# A nanobody against a PaaK-like ligase

An arginine reaches out from a helix of our target, offering a positive charge at its tip and a long stalk for other side chains to lean on. The protein is a bacterial PaaK-like adenylate-forming protein of the phenylacetate-coenzyme A ligase family, and our binder is a nanobody. All the structures and outcomes we will see are computed predictions, and real binding may differ.

Here is the target: MFYPENVSIGLEQPEISVFITGKFVLEVVEDSRRDRRLAVTVELAPGVTPSDKIARIAGESILTHLLRLNSEFAAYVPPHRQAPEIRLRETGDPDHFPPGAKHRYTRG

And the starting nanobody: QVQLVESGGGSVQAGGSLRLSCAASGYKISDATMAWFRQAPGKGDERVAVIFFIIGSTNYADSVKGRFTISQDNAKNTVYLQMNSLKPEDTALYYCASEDYETYGAGFNNWGQGTQVTVSS

In silico complex, binder last:
């Protein structure tokens, strides 16, 4: 169901790409209602600190592109589970972005 | 204090058009993701259109894509749904809803009462 290339396209958009390195990690997580959701951990560009505005831009851009490009996601994920959870990490976060880490995804 | 009031519903023949309005008070619609939902008899809610507030992008349900257009007028604090080429299966109670900055991803937290649209053959 999850398509890292759709997430990558969302993060490459000019509204968000200036704030980030382009690396990300995907996880499938459960919310408090035990529904499965996409969580995306995004590496911030050097000197950029986490902010709710940046997280919202990333989430909106990713969701827009999932909805436009992924007919299975649009058809089968109910609207209340569609918005990804965005987690921001500073450049080089050792837990998520160690040297040589892939920026596509890891399974949660 | 926050209110959403829909208008513009009514009866129309198949192939016709209607424009729904959703007037907001108590906040600026430019600070919120705005959507139109509909509920047909015996069915659950369907989000037919959404406009995301920061990037301004829109999305439509496949059943209405190409026929419905969501738009907004920030000066009037009003969201619109232009509905063209209406079909009997578009018959439903139409609601507007908002998800403000603090509730991203948690779902829509403000709802209107709805306006009925009936499309006859």
């Amino acid at each position: 169901m999850f398509y890292p290339e759709n997430v990558s396209i969302g993060l490459e958009q000019p509204e968000i790409s200036v704030f980030i390195t382009g690396k990300f990690v995907l996880e499938v997580v459960e919310d408090s209602r035990r529904d499965r959701r996409l969580a995306v951990t995004v590496e911030l560009a050097p000197g950029v600190t986490p902010s709710d505005k940046i997280a919202r831009i990333a989430g909106e851009s990713i969701l827009t592109h999932l909805l436009r490009l992924n007919s299975e996601f649009a058809a089968y994920v109910p609207p209340h589970r569609q918005a990804p959870e965005i987690r921001l990490r500073e450049t080089g976060d050792p837990d998520h972005f160690p040297p040589g880490a892939k920026h596509r995804y890891t399974r949660g | 204090q926050v209110q959403l009031v829909e208008s513009g519903g009514g009866s129309v023949q198949a192939g016709g058009s209607l424009r729904l309005s959703c007037a907001a008070s108590g906040y600026k619609i430019s600070d919120a993701t705005m959507a139109w939902f509909r509920q047909a008899p015996g069915k659950g809610d369907e989000r037919v259109a959404v406009i995301f507030f920061i990037i301004g992008s829109t999305n439509y349900a496949d059943s209405v894509k190409g026929r419905f257009t969501i738009s907004q007028d920030n000066a009037k604090n009003t969201v619109y749904l232009q509905m063209n080429s209406l079909k009997p299966e578009d018959t439903a109670l139409y609601y507007c809803a908002s998800e403000d900055y603090e509730t991203y991803g948690a779902g829509f937290n403000n709802w209107g009462q709805g306006t009925q649209v009936t499309v006859s053959s």

Numbering runs sequentially along each chain, without an antibody scheme, so our arginine is the target's Arg56. Mutated residues always belong to the binder, and the partners they touch belong to the target. Each design is built on the best so far, which we call the template.

## F53T/Y104T

Both rings lean on Arg56, and Tyr104 also reaches Gly59, Glu60 and Ala83. With these mutations, the predicted hold loosens. No reliable pose emerges; perhaps threonines are too short to cover the arginine.

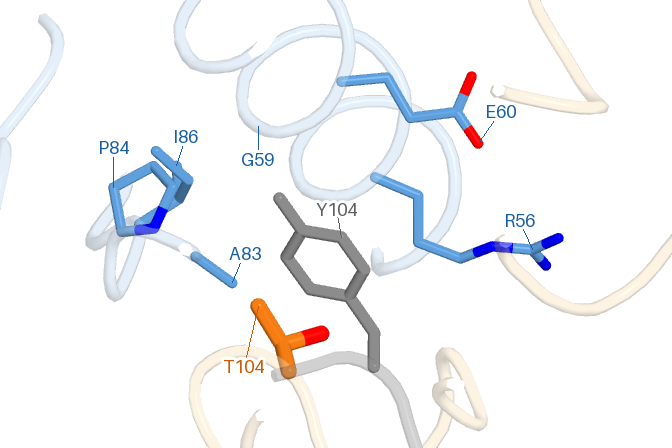
Y104T near target Arg56 and Gly59, with the old side chain gray, the new one orange and target residues blue. In every panel, a dashed line is a polar contact in that particular model; the text counts only contacts that most of the models share.

## I54Y/I55N/N59W/E99D

The isoleucines flank Glu60, Asn59 meets Leu67, and Glu99 grazes Arg56. Due to these mutations, the modelled interaction is undermined. The placement is uncertain, so we cannot tell which is responsible.

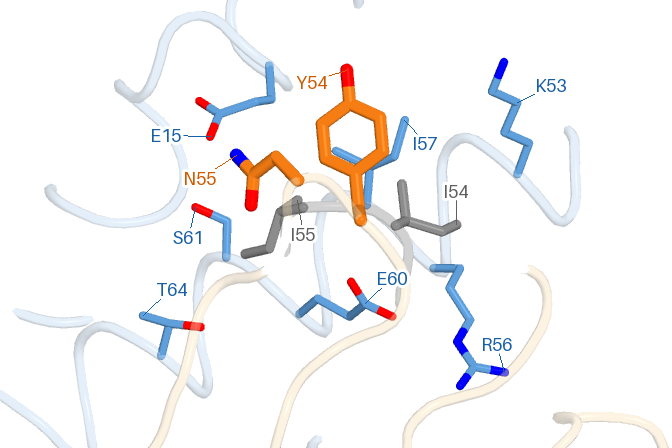
I54Y/I55N overlaid on the template's pose, around target Glu60.

## A32V/I54A/E99L/Y101W

Ala32 has no steady partner, Ile54 touches Arg56, Ile57 and Glu60, Glu99 grazes Arg56, and Tyr101 meets Asp52, Lys53 and Arg56. Under these mutations, predicted affinity moves sharply upward, and this becomes our template.

The pose shifts. Trp101 spreads across Arg56, Gly59, Glu60, Ala83, Pro84 and Ile86, and Leu99 meets Ala83. The binder's Ser30 and Val32 backbones hydrogen-bond to Arg56, its Thr33 switches from Arg56 to Glu60, and Ala54 keeps the backbone bond to Glu60. The broad indole plausibly fills the space between target helix and strand, though we cannot credit it alone.

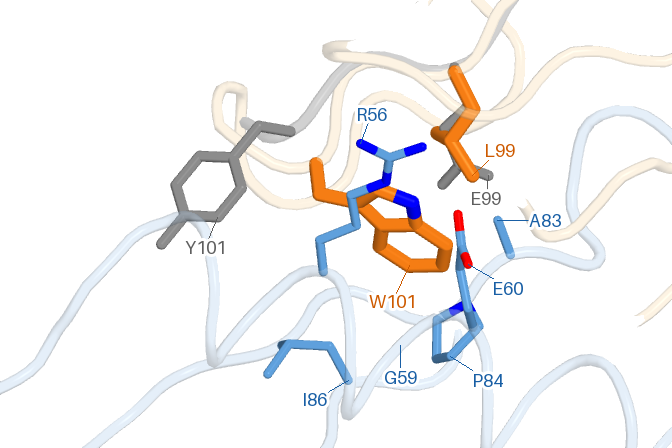
Y101W/E99L near target Arg56, Ala83 and Ile86, with the old binder laid onto the new pose.

## T33G/F52Y/F53G/G105T

Thr33 and the Phe53 backbone bond to Glu60, Phe52 covers Glu60, Leu63 and Thr64, and Gly105 skims Arg37 and Glu85. This binder is predicted to be a much weaker hit than the template. Its pose is unresolved; the new glycines may slacken the loops around Glu60.

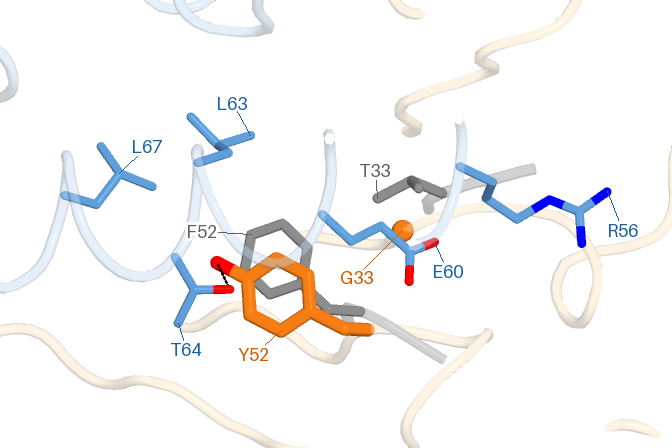
F52Y/T33G near target Glu60 and Leu63.

## F52L/I55L/S57F/L99I

Phe52 and Ile55 lie along the target helix, Ser57 bonds to Arg68, and Leu99 touches Ala83. With these mutations, the predicted hold loosens greatly. No dependable pose remains, which hints that shape matters as well as hydrophobicity.

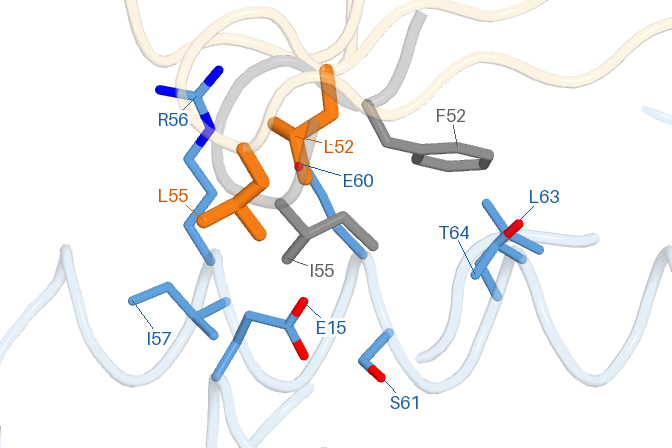
I55L/F52L overlaid on the template's pose, near target Glu60 and Leu63.

## F52Y/I55Y/N59D/F108I

Phe52 and Ile55 again start against the helix, Asn59 meets Leu67, and Phe108 has no regular partner. Due to these mutations, the computed interaction is badly undermined. The model cannot settle the binder, possibly because the tyrosines crowd the helix.

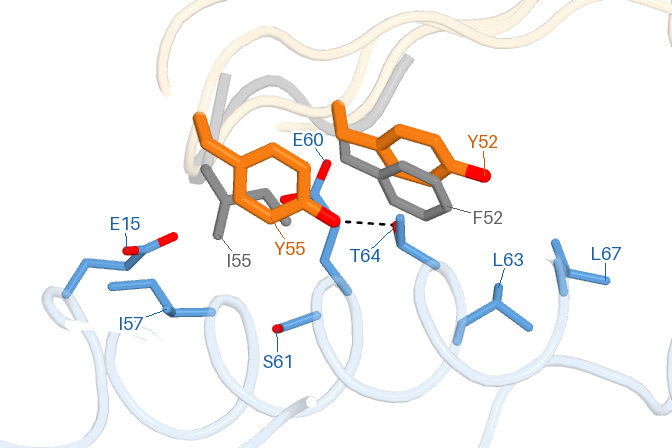
I55Y/F52Y near target Ile57, Glu60 and Leu63.

## T33S/F53L/A106Y/F108V

Thr33 and the Phe53 backbone hold Glu60, Ala106 brushes Asp31 and Arg37, and Phe108 makes no lasting contact. Under these mutations, predicted affinity moves far downward. Without a trustworthy pose, the cause stays open.

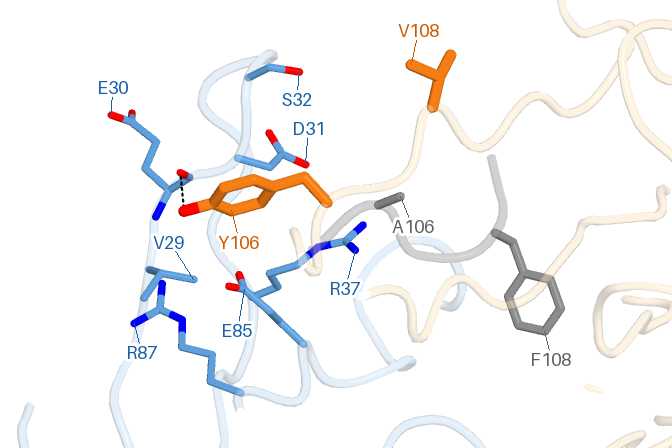
A106Y/F108V near target Asp31, Arg37 and Glu85.

## T103Y/Y104D

Thr103 has no steady partner, while Tyr104 now rests against Glu85. This binder is a stronger predicted hit and becomes the template.

Tyr103 nestles against Pro50, Ser51, Asp52 and Leu88. Its backbone bonds to Asp52 and pairs with the backbone of Leu88, while Asp104 forms a salt bridge with Arg89. Either the ring or the charge pairing could explain the gain.

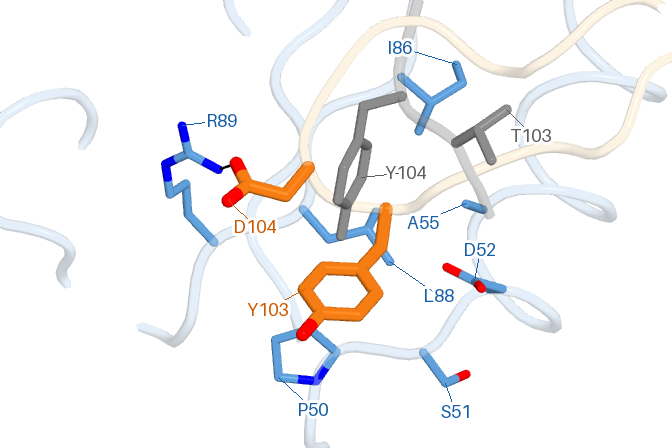
T103Y/Y104D near target Asp52, Leu88 and Arg89, with the old binder laid onto the new pose.

## F52Y/W101E/G105R/A106Y

Phe52 covers the helix, Trp101 spans from Arg56 to Ile86, Gly105 skims the strand around Ile86, and Ala106 touches Glu85. With these mutations, the predicted hold loosens drastically. The pose is unreliable; swapping a large ring for a negative charge near Glu60 is one likely cost.

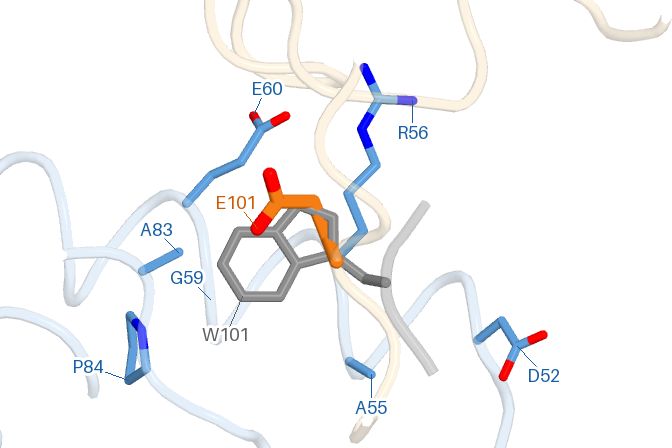
W101E overlaid on the template's pose, near target Arg56, Glu60 and Pro84.

## I29V/A54Q/S57G

Ile29 lacks a steady partner, Ala54 touches Arg56 and Glu60, and Ser57 bonds to Thr64 and Arg68. Due to these mutations, the modelled interaction is undermined.

Gln54 adds contact with Ile57, but Gly57 has no hydroxyl and loses both bonds. The binder's Ser30 and Val32 also release Arg56, perhaps displaced by the longer glutamine.

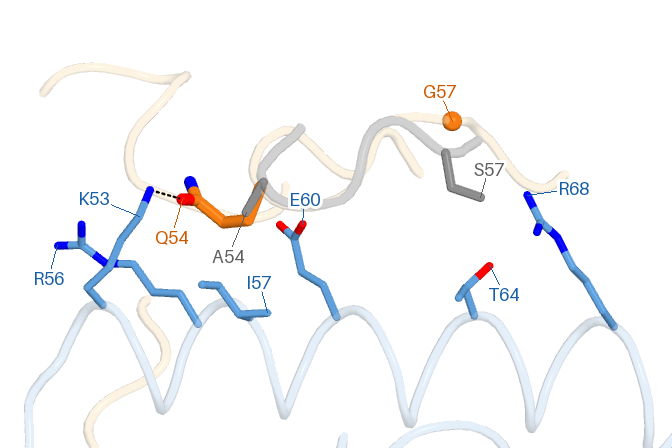
A54Q/S57G near target Arg56, Thr64 and Arg68.

## F53M/N59D/D104K

The Phe53 backbone bonds to Glu60, Asn59 meets Leu67, and Asp104 pairs with Arg89. Under these mutations, predicted affinity moves downward.

Met53 and Asp59 preserve their contacts, but Lys104 only skirts Ile86 and Arg87. Putting a positive charge among the target's arginines may be the cost.

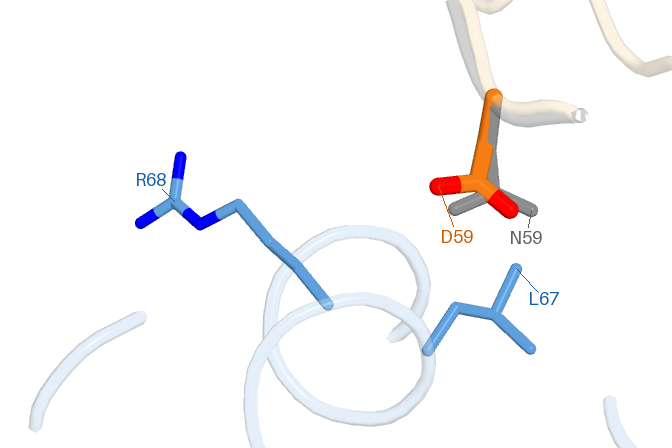
N59D beside target Leu67 and Arg68.

## D100L/E102I/A106P

Asp100 has no steady partner, Glu102 grazes Asp52, Ala55 and Ile86, and Ala106 touches Glu85. This binder is a stronger predicted hit, so we carry it forward.

Ile102 settles against Asp52, Pro106 keeps Glu85, and Leu100 finds no partner. Removing negative charge near Asp52 may help, as may stiffening CDR3 with proline. Notice that Asp104 no longer bridges to Arg89.

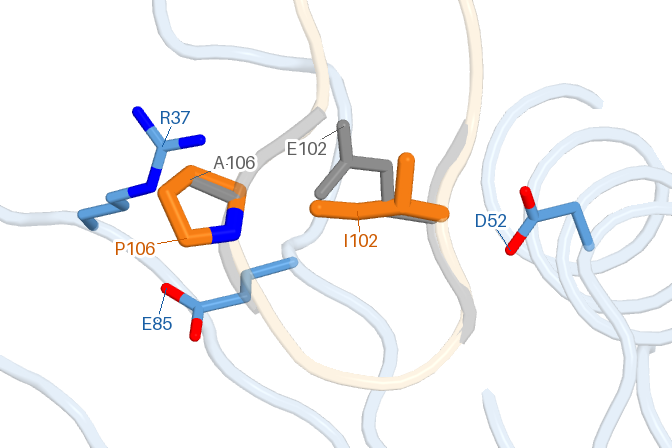
E102I/A106P beside target Asp52 and Glu85.

## I55V/S57A/G105P

Ile55 touches Glu15, Ile57, Glu60, Ser61 and Thr64, Ser57 bonds to Thr64 and Arg68, and Gly105 pairs with the Ile86 backbone. With these mutations, the predicted hold loosens.

Val55 retains only Glu60 and Ser61, and Ala57 touches Thr64 without bonding. Pro105, lacking a backbone NH, leaves Ile86 for Asp31 and Arg33. The lost hydrogen bonds probably outweigh the new contacts.

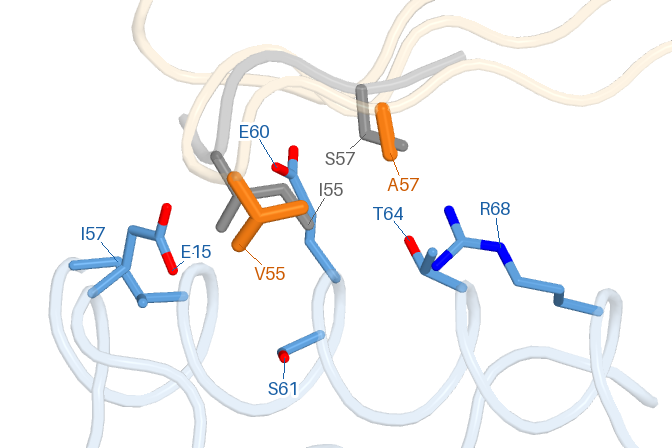
I55V/S57A near target Glu60, Thr64 and Arg68.

## I55N/D104I/P106K

Ile55 sits against the helix, Asp104 just reaches Ile86, and Pro106 leans on Glu85. Due to these mutations, the computed interaction is severely undermined. No clear pose forms; polar asparagine may be a poor substitute for isoleucine's close fit.

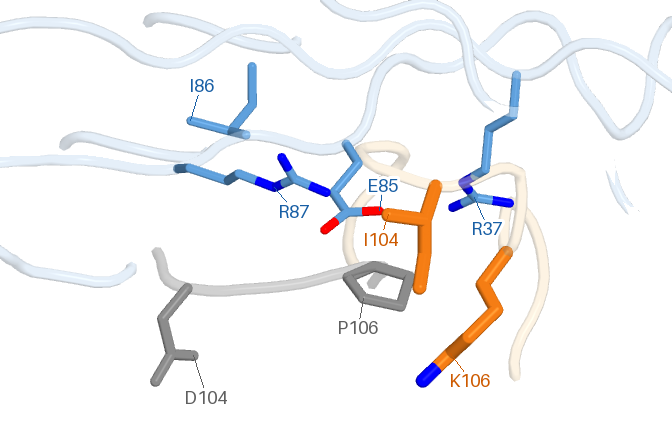
D104I/P106K overlaid on the template's pose, near target Glu85 and Ile86.

## F53E/S57Y/P106Y

The Phe53 backbone holds Glu60, Ser57 holds Thr64 and Arg68, and Pro106 meets Glu85. Under these mutations, predicted affinity moves steeply downward. The placement is doubtful, though both an acid near Glu60 and the added bulk are suspects.

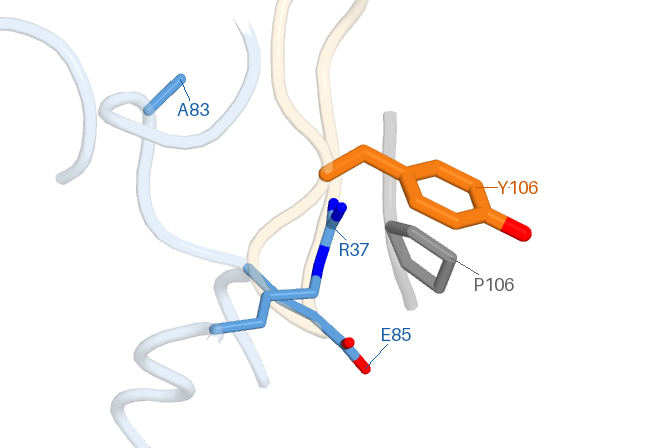
P106Y overlaid on the template's pose, near target Arg37 and Glu85.

## A54K/N59V

Ala54 touches Arg56 and bonds to Glu60, while Asn59 meets Leu67. This binder is a far weaker predicted hit than the template.

Val59 adds Arg68. Lys54 keeps the backbone bond but trades Arg56 for Ile57, and the binder's Ser30 and Val32 lose Arg56, just as with glutamine. Length here seems to disturb that grip, and like charges may add repulsion.

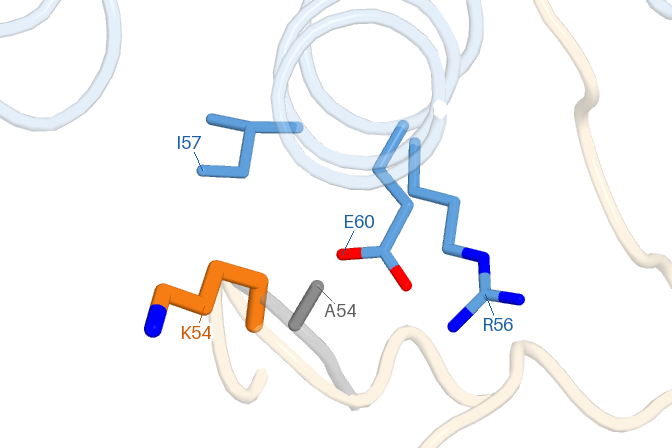
A54K beside target Arg56, Ile57 and Glu60.

## F52D/I55L/D104V/P106I

Phe52 and Ile55 together cover the helix from Ile57 to Leu67, Asp104 grazes Ile86, and Pro106 touches Glu85. With these mutations, the predicted hold loosens markedly. The pose is undetermined; aspartate probably suits neither the target's leucines nor Glu60.

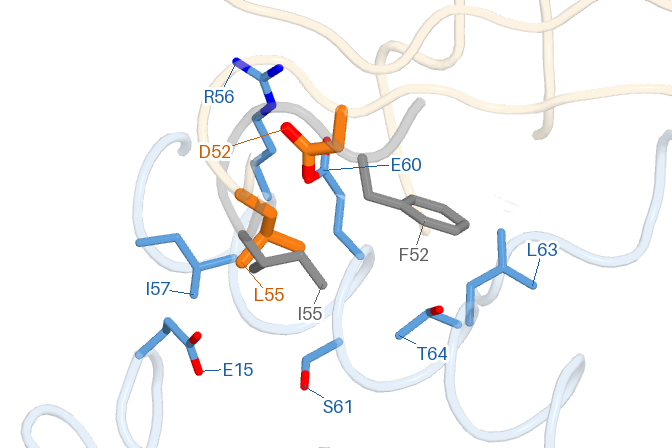
I55L/F52D overlaid on the template's pose, near target Glu60 and Leu63.

## F52S/I55L

Here only those two helix-covering residues change. Due to this pair, the modelled interaction is heavily undermined.

The pose shifts: Ser52 has no steady partner, Leu55 merely brushes Arg56 and Glu60, and the binder's Phe53 loses its bond to Glu60. The original pair appears to seat CDR2 on the helix.

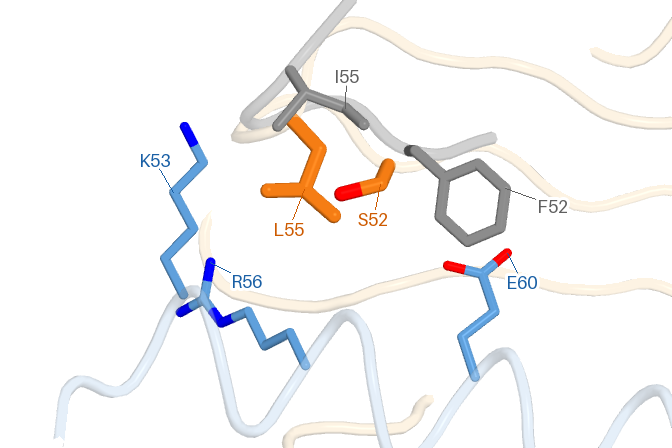
I55L/F52S near target Arg56 and Glu60, with the old binder laid onto the new pose.

## D31W/T33Q/I55P

Asp31 grazes Arg56, while Thr33 and the Ile55 backbone bond to Glu60. Under these mutations, predicted affinity moves far downward. We get no credible pose, but proline cannot donate that backbone bond, which may contribute.

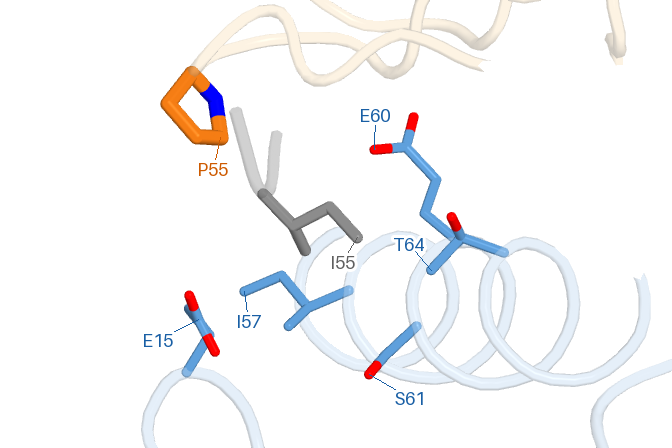
I55P overlaid on the template's pose, near target Glu60 and Ser61.

## What this target wants

The best design combines A32V/I54A/E99L/Y101W, T103Y/Y104D and D100L/E102I/A106P, and is predicted to bind far better than the start.

Its sequence is: QVQLVESGGGSVQAGGSLRLSCAASGYKISDVTMAWFRQAPGKGDERVAVIFFAIGSTNYADSVKGRFTISQDNAKNTVYLQMNSLKPEDTALYYCASLLWIYDGPGFNNWGQGTQVTVSS

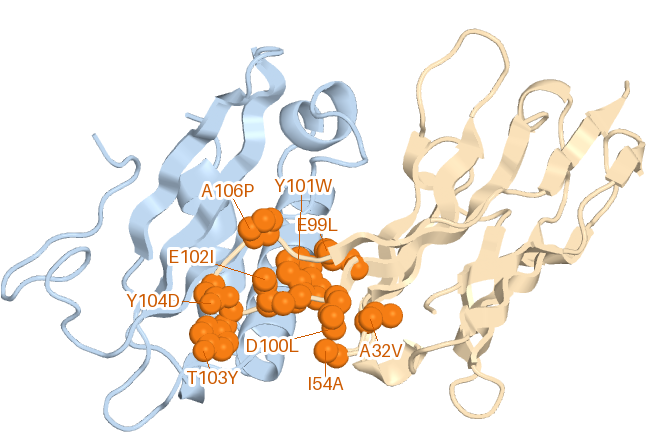
The final complex, with the target pale blue, the binder pale orange and side chains that differ from the start as orange spheres.

Mutations always came in groups, so preferences at single positions are inferences. The predictions favor surrounding the target's Arg56 and Glu60 with hydrogen bonds: binder backbone at 30 and 32 for the arginine, and Thr33 plus backbone at 53 to 55 for the glutamate. Along that helix, they favor the binder's hydrophobic Phe52 and Ile55, a small residue at 54, and a serine hydroxyl at 57.

In CDR3, they favor a broad tryptophan at 101 between helix and strand, uncharged Ile102 against the target's Asp52, and an aromatic Tyr103 against its Leu88. Gly105 pairs with the target's strand, with a compact Pro106 next to it.

The same predictions argue against replacing the binder's Phe52, Ile55 or Ser57, lengthening 54, placing an acid at 101 or a lysine at 104, and using proline where the backbone must donate a hydrogen bond.